# A nanobody against the helical face of an XRE regulator

The nanobody covered one face of a helix near the N-terminus of an XRE family transcriptional regulator from Comamonas terrigena, along with a neighbouring helix end and the N-terminal tail. All structures and binding effects here were model predictions, and experiments might show otherwise.

Target sequence: MAAVPKVKPNPEVVLSKATLNAAMQLGLNNAELAKVLGISEPSISRIASGSRHIDPHSREGQTALILVRIFRALDLLVGGDSSARNAWMTSHNKVIASVPKAAIQTVPGLVHTIDYLDGMKGAA

Starting nanobody: EVQLQASGGGLVQPGGSLRLSCAASGISVSRLIVSWYRQAPGKQREVVATIFSNGRTFYQDSVEGRFTISRDMAKNTVYLQMNSLKPEDTAVYFCNALIMSDDDVEYWGQGTQVTVSS

Backbone model:
Amino acid sequence: MAAVPKVKPNPEVVLSKATLNAAMQLGLNNAELAKVLGISEPSISRIASGSRHIDPHSREGQTALILVRIFRALDLLVGGDSSARNAWMTSHNKVIASVPKAAIQTVPGLVHTIDYLDGMKGAA
Amino acid sequence: EVQLQASGGGLVQPGGSLRLSCAASGISVSRLIVSWYRQAPGKQREVVATIFSNGRTFYQDSVEGRFTISRDMAKNTVYLQMNSLKPEDTAVYFCNALIMSDDDVEYWGQGTQVTVSS
């Protein structure tokens, strides 16, 4: 019999894990994720090992939240199909005017990508 | 409801091995990000190893090469194989899960004591 310890969620730890998960599911390597977040590759390695966490209130934390939203929106659209998700990320998208994987490595492209995906929920 | 049952701790001599188990119920481990944490007396809880839903693994530098995190889908269980144990590995070990699609919810198992005595 196990009891769950009464530990409040640490937002930095949760965001860090969610961001790494989103990056992996979207097919980003460490260099690409570093560009998305605007931090160094060594910083990505420290986040992955758990020796550093992403502060949700920081610039990189706000960008990370958008990345997580992109993953969730895309995953919903493709019904959890990892092959379809990867294809979408690597195929040229006329509305975004770019390959989404490359587009999200700039702030304007990141925002444009989440706006596009949010619009797809409306099916218009 | 997601529940985690951690077990497998014990007393071992330096250089010995232990395998910790974290049995999950209420959700498939394939949908979880599972981490092992440890907390030594008077120290902050620290992450030791993580396995992501796609099976990729990450380790704290001090345990890489000695510890292996893995999972068994049939038993819905995540393991931490700890080899070449050192006195510095003495701690209470906890398993932790984050549901892949729900980033605000964590689940923790009970601690299991690992003691490496010289």
């Amino acid at each position: 019999m196990a009891a769950v310890p009464k530990v409040k969620p640490n937002p930095e730890v949760v965001l860090s894990k969610a961001t790494l998960n989103a990056a992996m599911q979207l097919g980003l390597n460490n260099a690409e994720l570093a560009k998305v977040l605007g931090i160094s590759e060594p910083s990505i390695s420290r986040i992955a090992s758990g020796s550093r966490h992403i502060d949700p209130h920081s610039r990189e934390g706000q960008t990370a939240l958008i990345l997580v939203r992109i993953f969730r929106a895309l995953d919903l659209l493709v019904g959890g199909d990892s092959s379809a998700r990867n294809a979408w990320m690597t195929s040229h998208n006329k509305v975004i005017a770019s390959v989404p994987k490359a587009a999200i490595q700039t702030v304007p492209g990141l925002v444009h990508t989440i706006d596009y995906l949010d619009g797809m929920k409306g099916a218009a | 409801e997601v529940q985690l049952q951690a077990s497998g701790g014990g007393l071992v001599q330096p250089g010995g091995s232990l395998r910790l188990s974290c049995a999950a119920s209420g959700i498939s481990v394939s949908r979880l990000i599972v981490s092992w944490y440890r907390q030594a007396p008077g120290k902050q809880r620290e992450v030791v190893a993580t396995i992501f839903s796609n099976g990729r693994t990450f380790y704290q530098d001090s345990v890489e090469g000695r510890f292996t995190i893995s999972r068994d889908m049939a038993k819905n269980t995540v393991y931490l194989q700890m080899n070449s144990l050192k006195p510095e590995d003495t701690a209470v070990y906890f398993c932790n899960a984050l549901i892949m699609s729900d980033d605000d919810v964590e689940y923790w198992g009970q601690g299991t004591q690992v003691t490496v005595s010289s």

Numbering ran sequentially along each chain rather than by an antibody scheme. The target helix presented Val14, Lys17, Leu20, Asn21, Met24 and Gln25, with Lys17 hydrogen-bonded to binder Ser35, Tyr37 and Asn96. Each design altered the parent sequence, meaning the best nanobody up to that point.

## CDR2 and CDR3 along the helix

The first design changed Ser53 to Asn and Ile99 to Leu. Ser53 had hydrogen-bonded to target Asn21 and Gln25, while Ile99 had no lasting contact. The pair was a predicted gain for binding and was kept. Asn53 only grazed those partners and Leu99 made no stable contact, so the interface did not explain the gain.

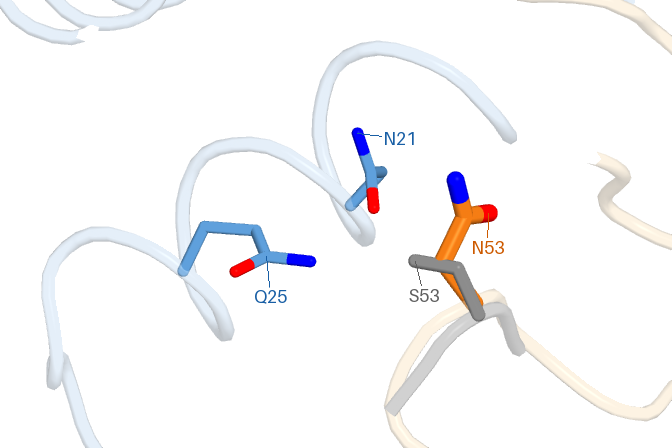
Ser53 to Asn near target Asn21 and Gln25, with the old side chain gray, the new one orange and target residues blue. Dashes in these pictures mark polar contacts in a single prediction; some don't hold up in repeat predictions, and the text doesn't count them.

Leu98, which lay against target Val14 and Lys17, was changed to Phe. The predicted verdict was a large loss. No reliable binding pose emerged, perhaps because the rigid ring needed more room than this site offered.

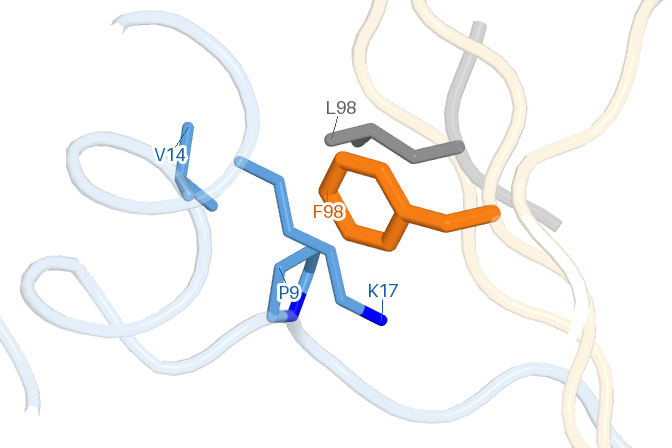
Leu98 to Phe near target Pro9, Val14 and Lys17.

Next came Phe52 to Tyr and Asn53 back to Ser. Phe52 had covered target Lys17, Leu20, Asn21 and Met24, and Asn53 had brushed Asn21 and Gln25. The changes left a stronger predicted binder, which became the parent sequence. Tyr52 kept the packing and added a hydrogen bond to the backbone of target Ala48, while Ser53 regained its hydrogen bonds. Either could have helped.

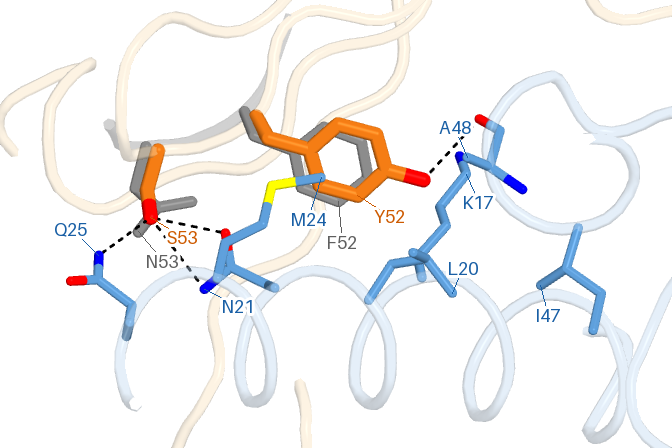
Phe52 to Tyr and Asn53 to Ser near target Lys17, Leu20, Asn21, Met24, Gln25 and Ala48.

## Contacts with target Lys17, Met24 and Arg72

Ile33 was changed to Leu and Asp104 to His. Ile33 had packed against target Lys17 and Asn21; Asp104 had touched Val14 and formed a salt bridge with Arg72. This was a large predicted loss, with no dependable pose. Removing the negative charge or moving the branch point at 33 could have been responsible.

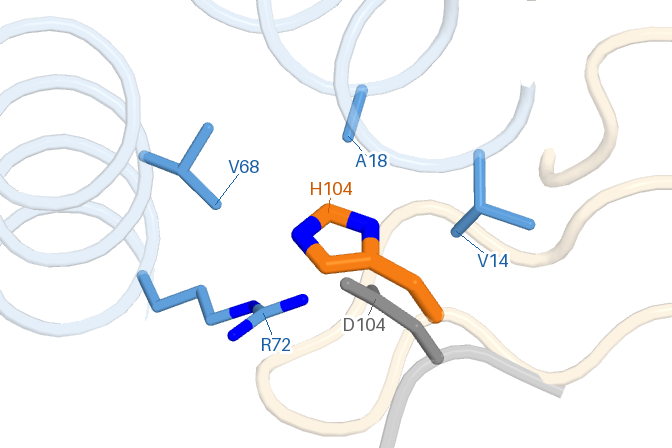
Asp104 to His, overlaid on the parent's pose, near target Val14 and Arg72.

Another design changed Arg56, which rested on target Met24, to Ala, and Asp104, the partner of target Arg72, to Thr. The computed verdict was a large loss. Ala56 still touched Met24 and Thr104 still touched Val14, but the salt bridge became a hydrogen bond. Weaker attraction to Arg72 was a plausible cause, as was the shortened side chain at 56.

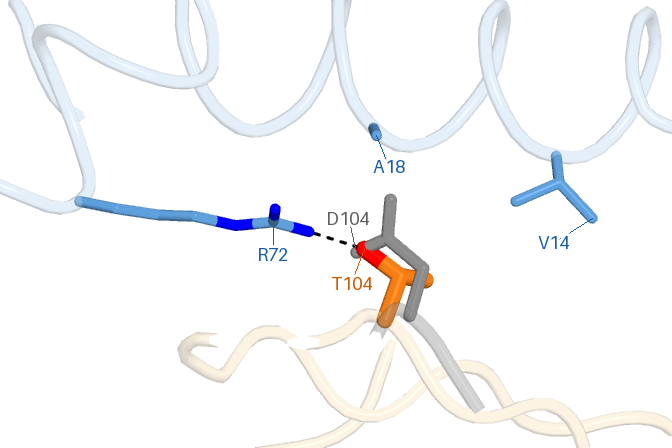
Asp104 to Thr near target Val14, Ala18 and Arg72.

Arg56 to Phe was paired with Phe58 to Leu. Both old residues had contacted target Met24, and Phe58 also reached Ala48. The pair left a much weaker predicted binder without a trustworthy pose. Methionine packs well against aromatic rings, but a ring at 56 apparently could not replace the one at 58.

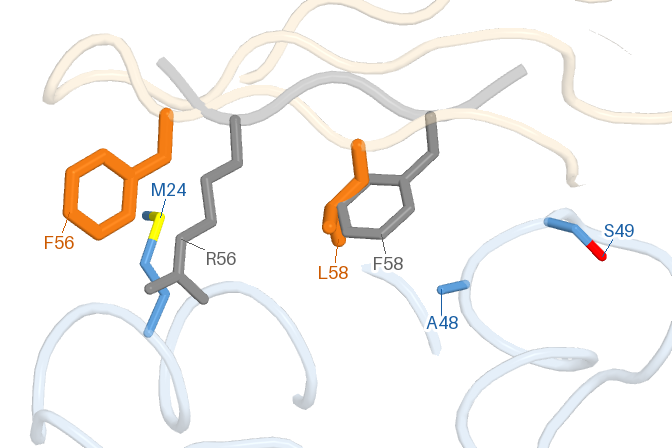
Arg56 to Phe and Phe58 to Leu near target Met24, Ala48 and Ser49.

Asn54, against target Met24, became Tyr, and Asn96, hydrogen-bonded to target Lys17, became Phe. This was a large loss for predicted binding, and the pose was uncertain. Phe96 could not accept the lysine's hydrogen bond, and either ring might have crowded the interface.

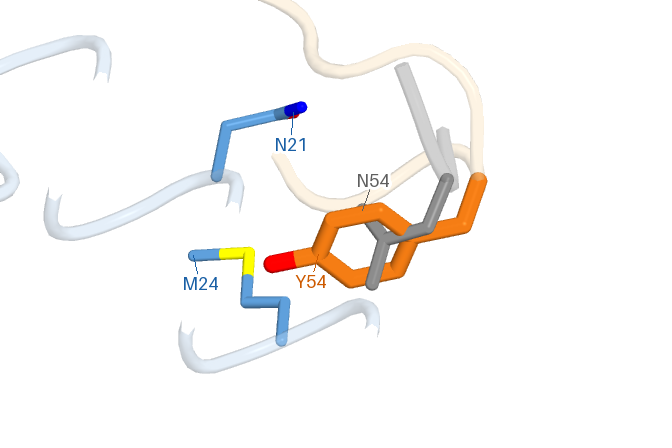
Asn54 to Tyr, overlaid on the parent's pose, near target Asn21 and Met24.

Met100 was changed to Val and Ser101 to Asp. Met100 had reached target Ala18, Asn21, Ala22 and Phe71, and the Ser101 backbone had hydrogen-bonded to Arg72. The prediction came out as a loss. Val100 touched only Asn21, Asp101 held no steady contact, and binder Phe94 left target Pro5. Valine was perhaps too short for the patch.

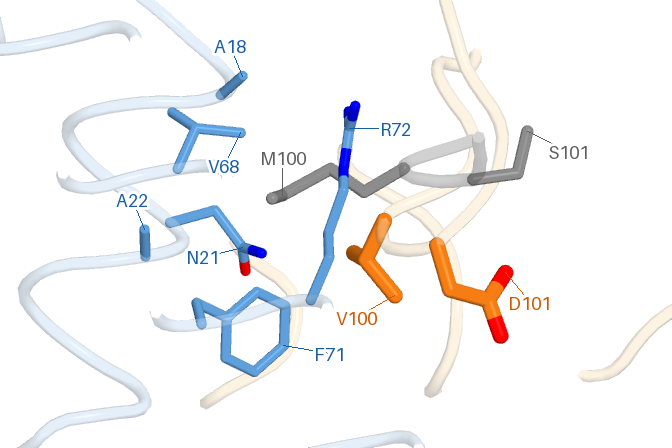
Met100 to Val and Ser101 to Asp near target Ala18, Asn21, Ala22, Phe71 and Arg72.

## The CDR2 strand beside target Met24 and Ala48

Arg56 to Val was combined with Phe58 to Leu, altering both residues' contacts with target Met24 and that of Phe58 with Ala48. The result was a much weaker predicted binder with no settled pose. The smaller side chains may have left Met24 poorly covered.

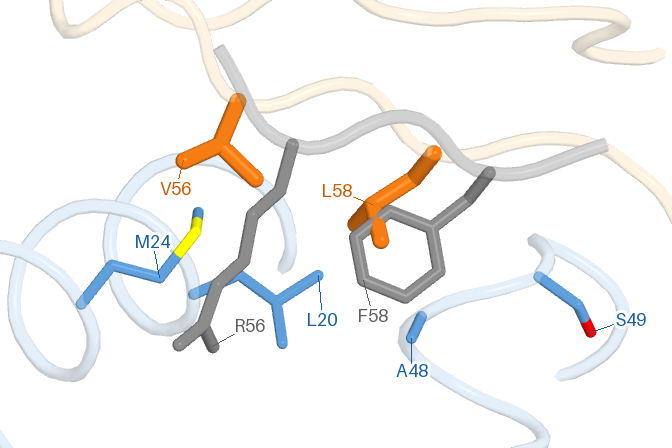
Arg56 to Val and Phe58 to Leu near target Leu20, Met24, Ala48 and Ser49.

Phe58 to Leu, again at target Met24 and Ala48, was tried with Tyr59 to His, where the tyrosine had only skimmed target Ser49. This was a large predicted loss, with no reliable pose. Every design containing Leu58 had fared badly, which implicated the missing ring, although that change was never made alone.

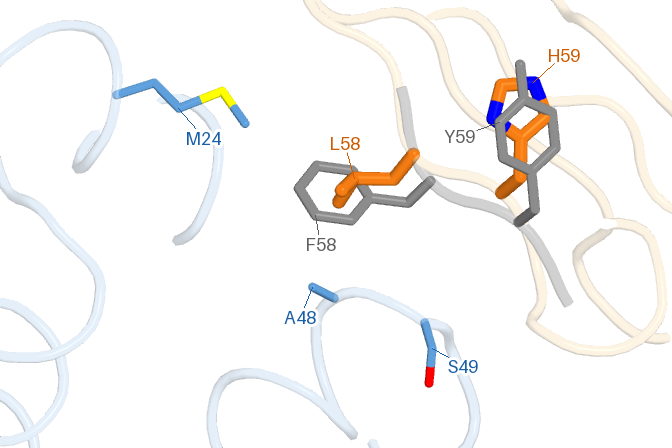
Phe58 to Leu and Tyr59 to His near target Met24, Ala48 and Ser49.

## CDR1 and CDR3 around target Val14 to Asn21

Ile33, lying on target Lys17 and Asn21, was changed to Thr. The modelled verdict was a large loss, and no convincing pose remained. Threonine is also beta-branched but is smaller and polar, so the lysine's aliphatic stem probably needed more hydrocarbon against it.

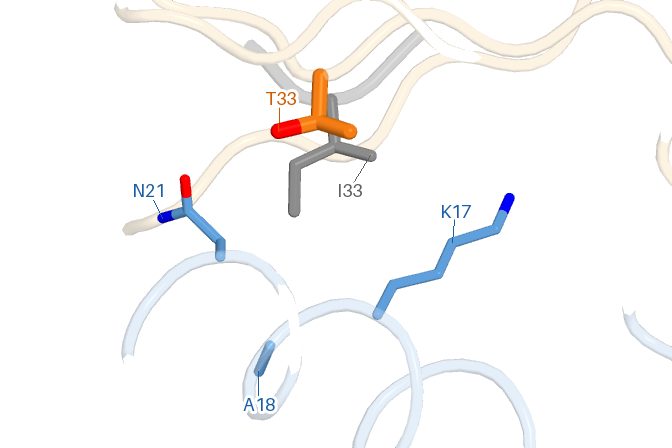
Ile33 to Thr near target Lys17, Ala18 and Asn21.

Asp104, which touched target Val14 and paired with Arg72, became Glu. This left an about equally good predicted binder, and the parent sequence stayed. Glu104 kept both contacts and reached Ala18, while binder Phe94 and Met100 lost target Pro5 and Phe71, respectively. Charge seemed to matter more here than length.

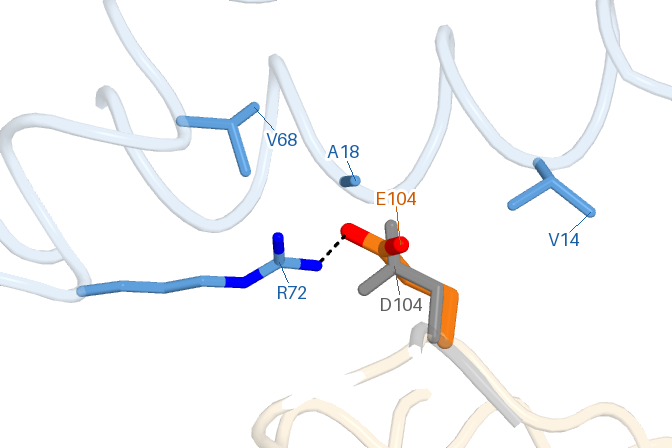
Asp104 to Glu near target Val14, Ala18 and Arg72.

Ile33 to Glu and Leu98 to Asn replaced two residues that packed on target Lys17, the former also touching Asn21 and the latter Val14. The pair was a large predicted loss, with no credible pose. Even an acid near the lysine apparently could not make up for the lost hydrophobic packing.

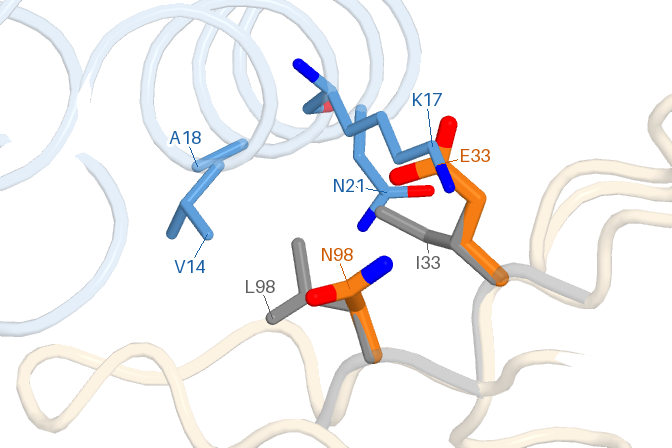
Ile33 to Glu and Leu98 to Asn, overlaid on the parent's pose, near target Val14, Lys17 and Asn21.

Met100, spanning target Ala18, Asn21, Ala22 and Phe71, was changed to Leu. The predicted verdict was a gain, and the change was carried forward. Leu100 retained only Ala18 and Asn21. Binder Glu106 gained target Pro9, but Ser53 lost its hydrogen bonds and Asn54 loosened from target Met24. The contacts offered no clear explanation, though leucine may have combined adequate reach with less flexibility.

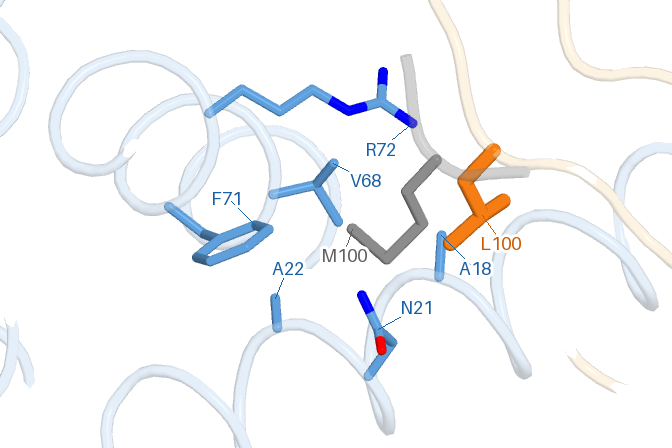
Met100 to Leu near target Ala18, Asn21, Ala22 and Phe71.

## The side chains surrounding target Lys17

Asn96 was changed to Asp and Leu98 to Ile. Asn96 had hydrogen-bonded to target Lys17, and Leu98 had packed on Val14 and Lys17. The changes left a weaker predicted binder. Yet Asp96 formed a salt bridge with Lys17, Ile98 kept both partners, and binder Ser101 and Trp108 gained target contacts. The cost of burying a charge, or a poorer fit at 98, may have outweighed these additions.

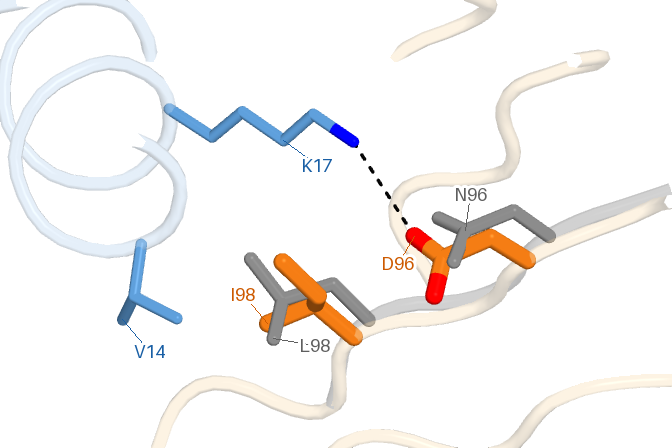
Asn96 to Asp and Leu98 to Ile near target Val14 and Lys17.

Ile33 to Val came with Tyr52 to Phe. In this parent sequence both touched target Lys17, and Tyr52 also covered Leu20, Asn21 and Met24. This was a loss for predicted binding. Phe52 kept the same partners, whereas Val33 scarcely reached Lys17. Thinner packing at 33 was a likely cause, though the missing hydroxyl could have contributed.

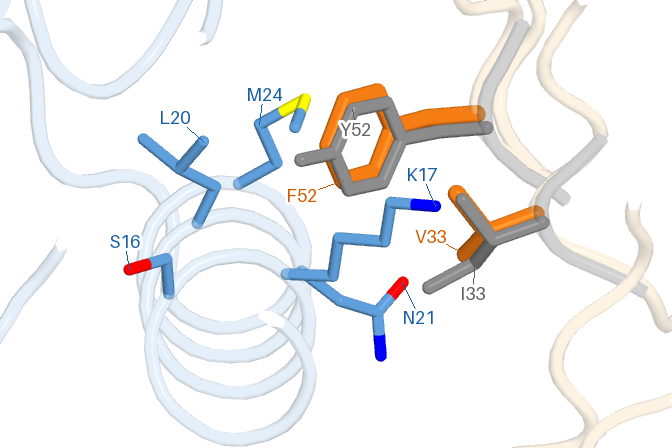
Ile33 to Val and Tyr52 to Phe near target Lys17, Leu20, Asn21 and Met24.

Tyr52, on the same target patch, became Trp, while Asn54, at the fringe of target Met24 and Gln25, became Phe. The computed verdict was a large loss. Phe54 packed on both residues and binder Trp108 gained target Val7, but Trp52 lost Lys17. The extra bulk may have disturbed the fit around the lysine.

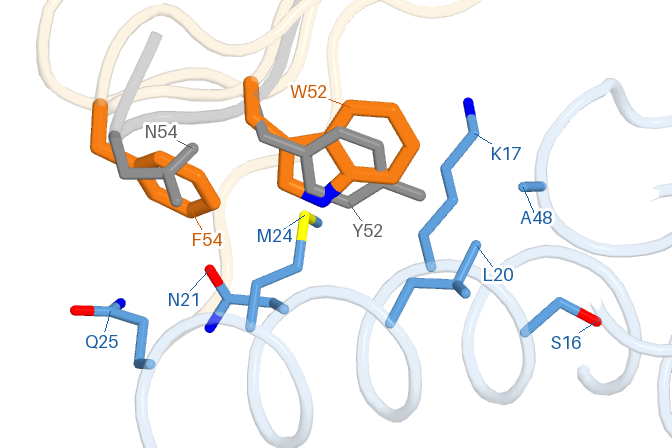
Tyr52 to Trp and Asn54 to Phe near target Lys17, Leu20, Asn21, Met24 and Gln25.

## What this target wanted from a binder

The best design was the one that introduced Leu100, and it also differed from the start at Tyr52 and Leu99. It had a confidently modelled interface and was predicted to bind far better than the starting nanobody.

Final nanobody: EVQLQASGGGLVQPGGSLRLSCAASGISVSRLIVSWYRQAPGKQREVVATIYSNGRTFYQDSVEGRFTISRDMAKNTVYLQMNSLKPEDTAVYFCNALLLSDDDVEYWGQGTQVTVSS

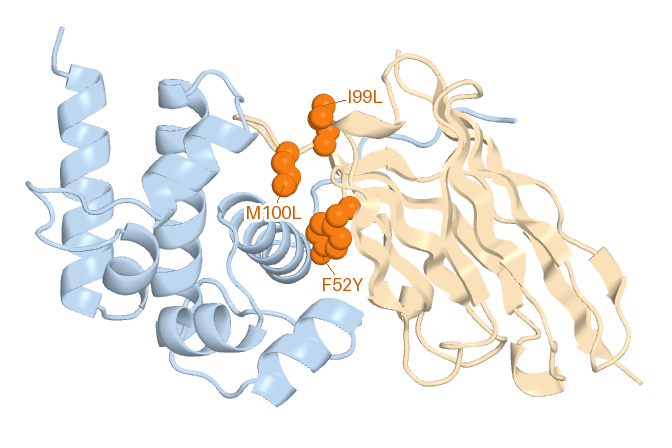
The final complex, with the target pale blue, the binder pale orange and side chains that differ from the start as orange spheres.

The predictions favored enclosing target Lys17 with neutral hydrogen-bond partners at binder Ser35, Tyr37 and Asn96, and with close packing from Ile33, Tyr52 and Leu98. They favored Tyr52, Arg56 and Phe58 around target Met24, Leu100 against target Ala18 and Asn21, and Asp or Glu at 104 facing target Arg72.

They disfavored Thr at 33 and Phe at 98, each tested alone. Less certainly, since the changes came in pairs, they argued against other replacements at 33, larger rings at 52, aromatics at 54 or 96, and losing the ring at 58 or the charge at 104. Preserving the fit around the lysine appeared to matter more than adding contacts.